# Side-chain swaps in a minibinder against a DsbD N-terminal domain protein

Target, a Streptomycetaceae protein containing the N-terminal domain of the thiol:disulfide interchange protein DsbD: MRTHRRRRRSAPAWSCSWAWVAATVVALGGCGSTRETASAPAPPTASVTASGVTVTAVLRLPHDGRRELEVTFAPQPGFHIYGVDLPEGGVDGLGIPTRIGVRGDLAADGTPATGSSTRLLRLTGLATELPVYPDGPVMFTLPVRRTGGHRAEVVVTYGACSANACLKPEVDKAIPLDLR

Starting binder, 64 residues: QTILEQAEGMSEDEFEEFAKEELKEAGLPPDEKLSAFLQYQKGLSLEKIKKNFARFIKAVKKNQ

Predicted starting complex, target first:
């Protein structure tokens, strides 16, 4: 069973006065003083939480001009994700491999790497063992290059389970990343 | 005739009965093993669950 998330902008409009008040309290000042822009911009960053995992992507600009995309998967407490080396159909039809890719105005320039190691975990009620990362955040780096524009997507696949519950997997989930 | 071919066109309820019968024929407790298998199939399409079950039951039979 697949849950579709629709991005329709259909909002009930109650409490219009609150939205109005929050927007305008400070803006009556003239431009009598020169406003300096805060200078050091944060690196391009995107984050989403879906199916019990917070995924955060940060585009780094390494010293040698070779860019790396840092992608961190942070499952909710007590949940883990599976190793990247799982086949697409898992082991014996079990397990969702963790996958990281890019598309749009980024292109992969290598394979994902992580300092985290997996351990074999026997699945509850089954004989199958799958490689799992330790509980908590798992960070990957993916070498990338820009292909001209400023609109990219980070594409991820993951599934989070605890010892006795699995959450809905995300397969080829696109996370917009503004490279500006 | 492969498991996946036999399961073609089955509804979810039909497939669950079919899967229990395959597990029973493999000498496994059908309700318990199907429940454990299905825990790892949450959010997947029925077509993918059928493919995964075919791999699962093949592995079970190979170990006999």
């Amino acid at each position: 069973m697949r849950t579709h998330r629709r991005r329709r902008r259909s909002a009930p409009a109650w409490s219009c006065s609150w939205a109005w008040v929050a927007a305008t309290v400070v803006a009556l000042g003239g431009c009598g003083s020169t406003r300096e822009t805060a200078s050091a911009p944060a690196p391009p960053t995107a984050s989403v939480t879906a199916s019990g995992v917070t995924v955060t992507a940060v585009l780094r600009l390494p010293h040698d001009g070779r860019r790396e995309l840092e992608v961190t998967f942070a499952p909710q407490p007590g949940f883990h994700i599976y190793g990247v080396d799982l086949p697409e159909g898992g082991v014996d039809g079990l397990g969702i491999p963790t996958r990281i890719g890019v598309r749009g105005d980024l292109a992969a320039d290598g394979t994902p790497a992580t300092g985290s190691s997996t351990r074999l975990l026997r699945l509850t009620g089954l004989a199958t063992e799958l490689p799992v990362y330790p509980d908590g955040p798992v960070m990957f780096t993916l070498p990338v290059r820009r292909t001209g524009g400023h609109r990219a997507e980070v594409v991820v696949t993951y599934g989070a389970c605890s010892a006795n519950a699995c959450l809905k997997p995300e397969v080829d989930k696109a996370i917009p990343l503004d490279l500006r | 005739q492969t498991i996946l071919e036999q399961a073609e066109g089955m509804s979810e309820d039909e497939f669950e009965e079919f899967a229990k019968e395959e597990l029973k024929e493999a000498g496994l407790p059908p309700d318990e093993k199907l429940s454990a298998f299905l825990q790892y199939q949450k959010g997947l399409s029925l077509e993918k669950i059928k493919k995964n079950f075919a791999r699962f039951i093949k592995a079970v039979k190979k170990n006999q």

The site is built from target loops, chiefly Asp92 to Leu94, Leu123 to Thr128 and Cys161 to Pro169. The binder meets it with helix 3, helix 4 and the loop between them. Below, residues numbered up to 64 are the binder's, and all higher numbers are the target's.

Every complex here is a model, and every outcome a prediction drawn from it, not a measurement. Each variant is compared with the parent sequence, the best design up to that point.

## 1. N63R

N63R gives a predicted gain. Asn63, on helix 4, has no lasting contact with the target, whereas the longer, positively charged arginine forms a salt bridge with the target's Asp92. That pairing probably accounts for the gain, and Arg63 enters the parent sequence.

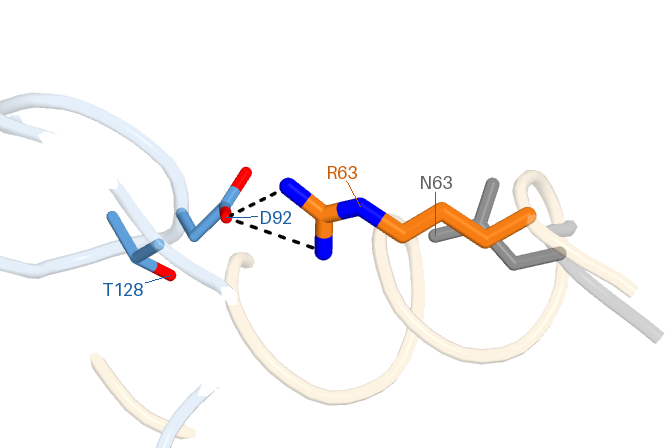
N63R is shown with target Asp92 and Thr128; in close-ups the old side chain is gray, the new one orange and target residues blue. These views use one predicted model apiece and draw its polar contacts as dashes; the text counts only contacts that most of the models share.

## 2. F56P

With F56P, computed binding goes down sharply. Phe56, on helix 4, rests against the target's Asp92, Leu94 and Leu126, but the variant cannot be placed reliably. Proline removes the aromatic ring and tends to break helices, and either could be responsible. Phe56 stays.

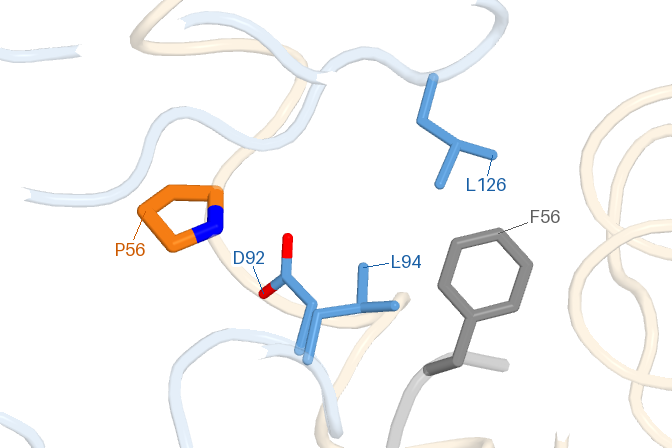
F56P, laid onto the earlier design's pose, is shown with target Asp92, Leu94 and Leu126.

## 3. L44T/N52S

L44T/N52S scores far below the parent sequence. Leu44, in the binder's loop, lies against the target's Pro169, and Asn52, on helix 4, against Gly93. Both replacements are smaller and may leave gaps, but the modelled arrangement is too uncertain to tell, and neither swap can be blamed individually. Both are dropped.

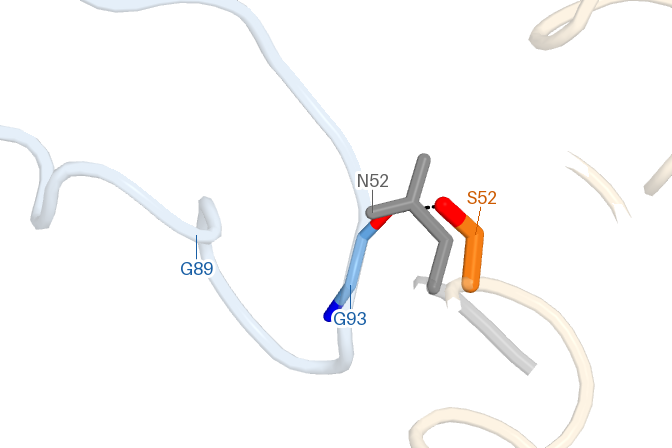
N52S is shown with target Gly89 and Gly93.

## 4. F37A/F56L

F37A/F56L brings a large predicted loss and is discarded. Phe37, on helix 3, and Phe56 both contact the target's Leu94 in the parent sequence, while the variant has no dependable docked position. Removing both rings plausibly strips hydrophobic cover from that leucine, though this variant cannot apportion the loss.

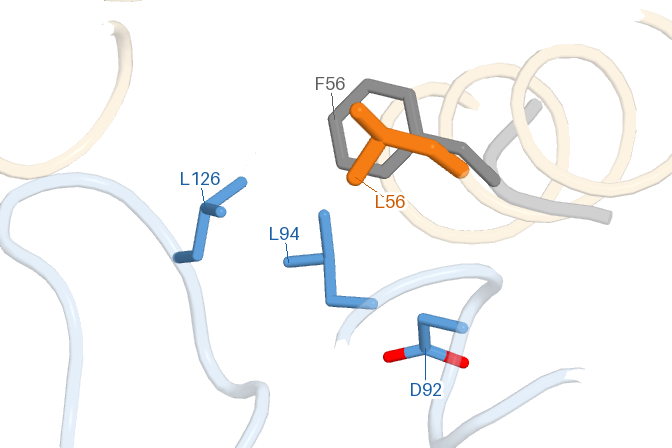
F56L is shown with target Asp92, Leu94 and Leu126.

## 5. K42V

K42V is superior by the score and is carried forward. At this loop position, lysine and valine alike only graze the target's Cys166 to Pro169, so local contacts do not explain the gain. Removing a positive charge near the target's Lys168 may help, as may a less flexible side chain. Elsewhere, Tyr40 gains contact with Cys161 and Arg63 with Ala127.

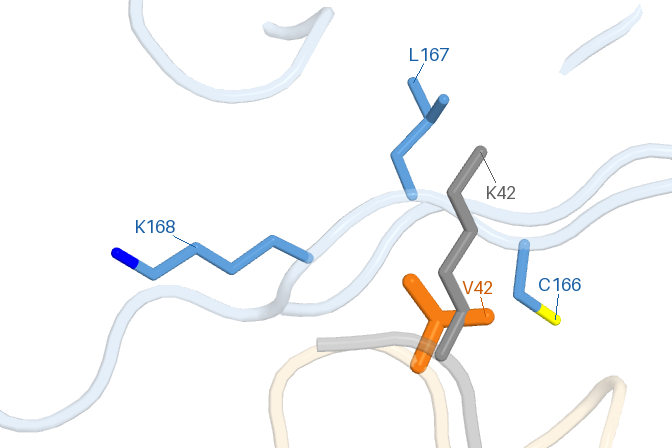
K42V is shown with target Cys166, Leu167 and Lys168.

## 6. A36H/R63L

Computed binding falls steeply with A36H/R63L. Ala36, on helix 3, sits against the target's Gly125 and Leu126; the bulkier histidine retains only Leu126. Leucine at 63 cannot form the salt bridge with Asp92 and merely brushes Ala127. The lost charge pair is a likely contributor, but the swaps are not separated, and neither is kept.

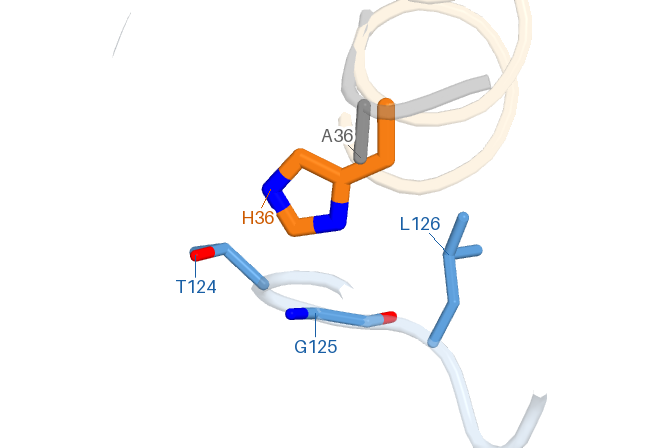
A36H is shown with target Thr124, Gly125 and Leu126.

## 7. E25K/Q39K

E25K/Q39K scores above the parent sequence, and both swaps are adopted. Position 25, on helix 2, makes no sustained target contact with either side chain. Position 39, on helix 3, only skims the target's Asn164 and Cys166 before and after. The binder becomes more positive, but the contacts offer no explanation, and neither swap can take the credit alone.

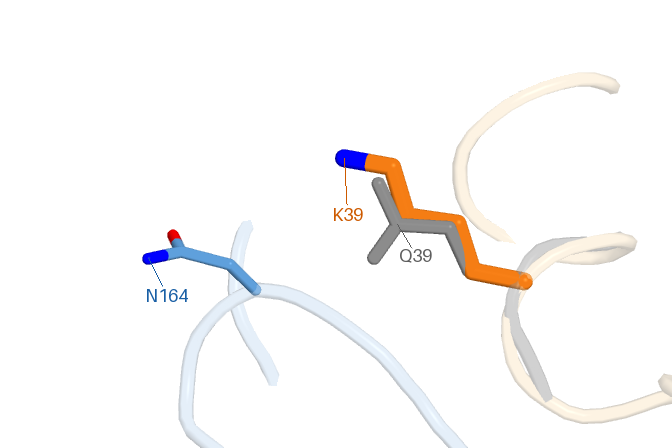
Q39K is shown with target Asn164.

## 8. F56Q

F56Q is far inferior by the score. In the parent sequence, Phe56 covers the target's Leu94 and Leu126 and shares a backbone hydrogen bond with Asp92. Glutamine only fringes Asp92, Leu94 and Thr128, and Gln41 loses its hydrogen bond to Gly93. New hydrogen bonds from Lys39 and Tyr40 do not compensate. Glutamine suits helices, so this rejected variant suggests that the ring itself matters.

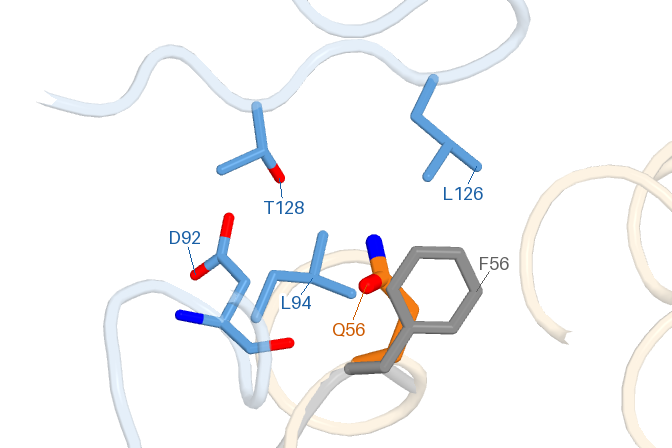
F56Q is shown with target Asp92, Leu94, Leu126 and Thr128.

## 9. Q41H/R63N

Q41H/R63N produces a large predicted loss. Histidine, in the binder's loop, preserves the hydrogen bond that Gln41 makes to the backbone of the target's Gly93. Asparagine at 63 gives up both the Asp92 salt bridge and the Ala127 contact. That is the more visible change, but it does not clear the histidine. Neither swap is retained.

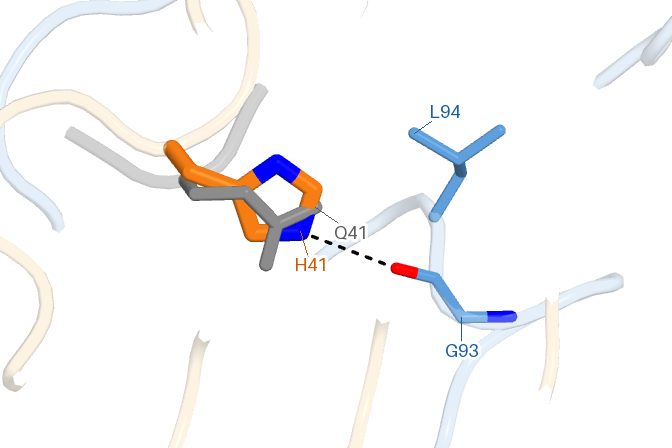
Q41H is shown with target Gly93 and Leu94.

## 10. R55E

R55E leaves computed binding essentially unchanged. Arg55, on helix 4, lies against the target's Asp92 and Gly93, and glutamate keeps only the Asp92 contact. Tolerance of a charge reversal beside an aspartate suggests that this arginine, which forms no salt bridge with it, contributes little through charge. The parent sequence stands.

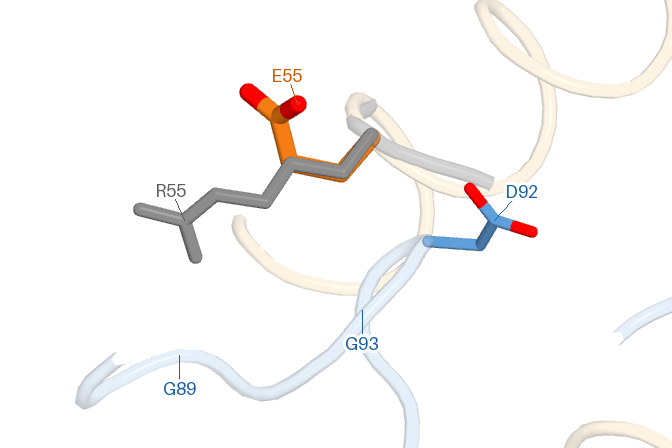
R55E is shown with target Gly89, Asp92 and Gly93.

## 11. R63N

R63N alone scores below the parent sequence, so Arg63 remains. The short, neutral asparagine again loses hold of the target's Asp92 and Ala127, and new Lys39 contacts with Ser162 and Cys166 do not offset this. The result supports the value of the salt bridge. Because the loss is smaller than with Q41H/R63N, the histidine probably carries a cost of its own.

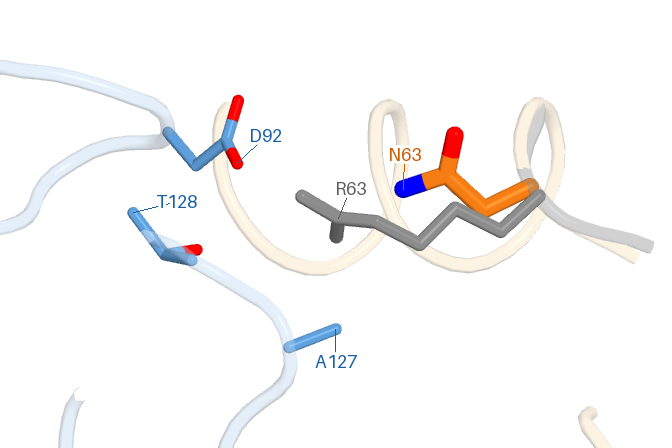
R63N is shown with target Asp92, Ala127 and Thr128.

## 12. F56L

With F56L on its own, computed binding goes down markedly. Leucine loses the contacts with the target's Leu94 and Leu126 and the backbone hydrogen bond with Asp92, which it now scarcely reaches. Hydrophobicity alone thus seems insufficient: the broad, flat ring appears necessary to span both leucines. Phe56 is retained.

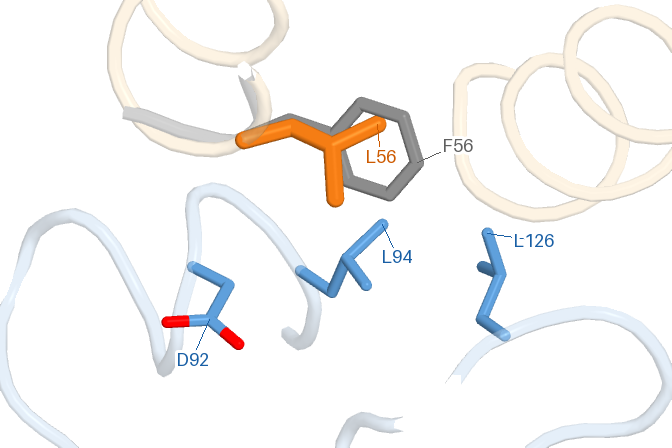
F56L is shown with target Asp92, Leu94 and Leu126.

## 13. Y40D

Y40D gives a predicted loss and is not adopted. Tyr40, on helix 3, nestles among the target's Leu94, Leu123, Leu126, Cys161 and Cys166. Of these, aspartate keeps only Leu94, while adding a hydrogen bond to the Gly95 backbone. A small charged group is probably a poor substitute for a ring in such nonpolar surroundings.

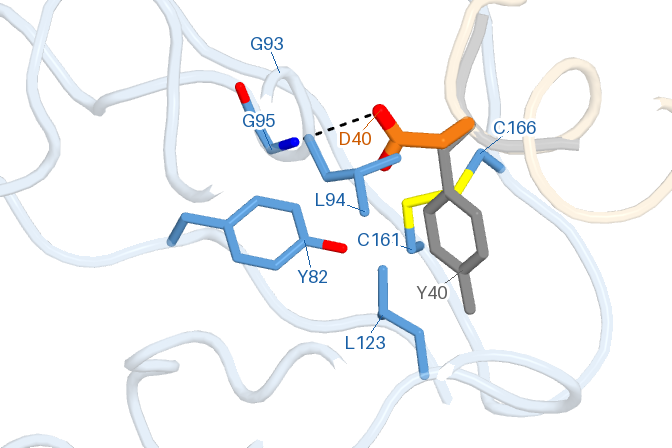
Y40D is shown with target Tyr82, Gly93, Leu94, Gly95, Leu123, Cys161 and Cys166.

## 14. R55A

R55A scores about level with the parent sequence, which is kept. Alanine makes only glancing contact with the target's Asp92 and Gly93, where arginine lies against both. Together with R55E, this suggests that neither length nor charge matters much at position 55, despite its place in the interface.

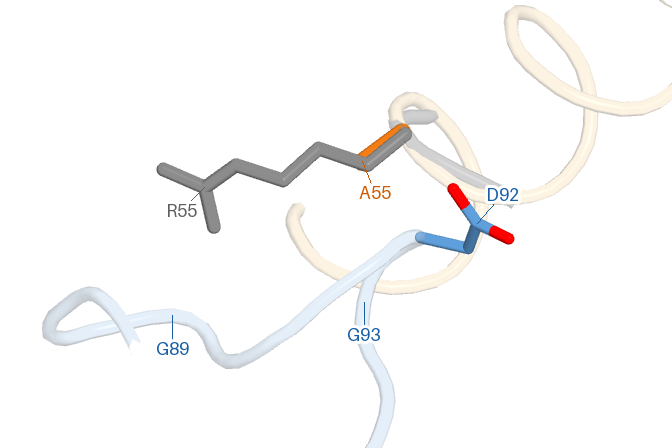
R55A is shown with target Gly89, Asp92 and Gly93.

## 15. V42T

V42T makes no appreciable difference to the score. Threonine engages the target's Cys166 and Leu167 more closely than valine does and hydrogen-bonds to the Cys166 backbone. The cost of taking its hydroxyl out of water may cancel that benefit. Both residues are small, branched and uncharged, and Val42 stays.

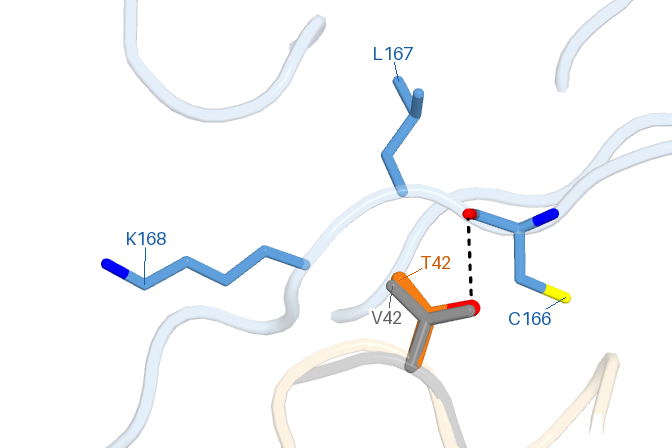
V42T is shown with target Cys166, Leu167 and Lys168.

## 16. Q41Y

Q41Y scores well below the parent sequence, by a wide margin, and is rejected. Gln41 hydrogen-bonds to the backbone of the target's Gly93, whereas the tyrosine variant finds no convincing position on the target. A ring may fit poorly against this loop, which would agree with the cost inferred for histidine.

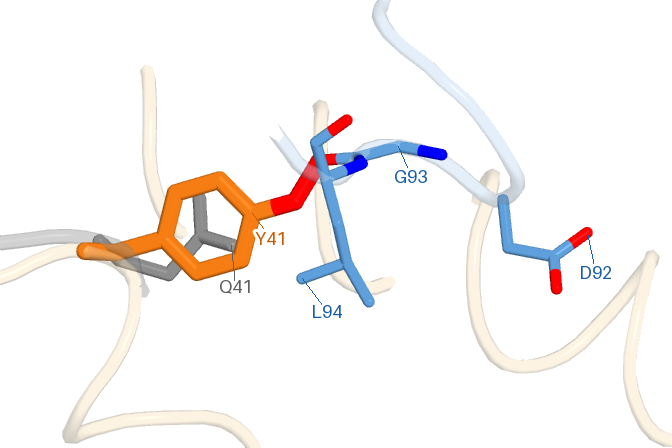
Q41Y is shown with target Asp92, Gly93 and Leu94.

## The final design and what the target asks of a binder

The best design is variant 7, which carries E25K/Q39K/K42V/N63R. It scores far above the starting binder, and its interface is modelled with confidence.

Final sequence: QTILEQAEGMSEDEFEEFAKEELKKAGLPPDEKLSAFLKYQVGLSLEKIKKNFARFIKAVKKRQ

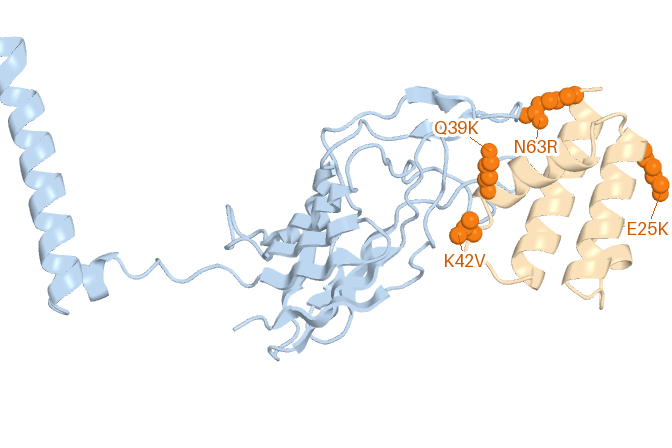
The final complex is shown with the target in pale blue, the binder in pale orange and side chains that differ from the start as orange spheres.

The predictions favor aromatic side chains over the target's nonpolar patch: phenylalanine at binder position 56 across Leu94 and Leu126, and tyrosine at 40 between those leucines, Leu123, Cys161 and Cys166. Around this core, they favor arginine at 63 to pair with the target's Asp92, and glutamine at 41 to reach the Gly93 backbone.

Ala36, Phe37, Leu44 and Asn52 are reasonable to keep, although each is changed only alongside another swap. The same caution applies to Lys25 and Lys39, which arrive together. Position 42 does better with valine or threonine than with lysine, and position 55 accepts arginine, glutamate or alanine.

The models argue against proline, glutamine or even leucine at 56, aspartate at 40, a bulky ring at 41, and a side chain at 63 that cannot pair with Asp92. In these variants, new hydrogen bonds do not make up for lost aromatic contact with the target's leucines.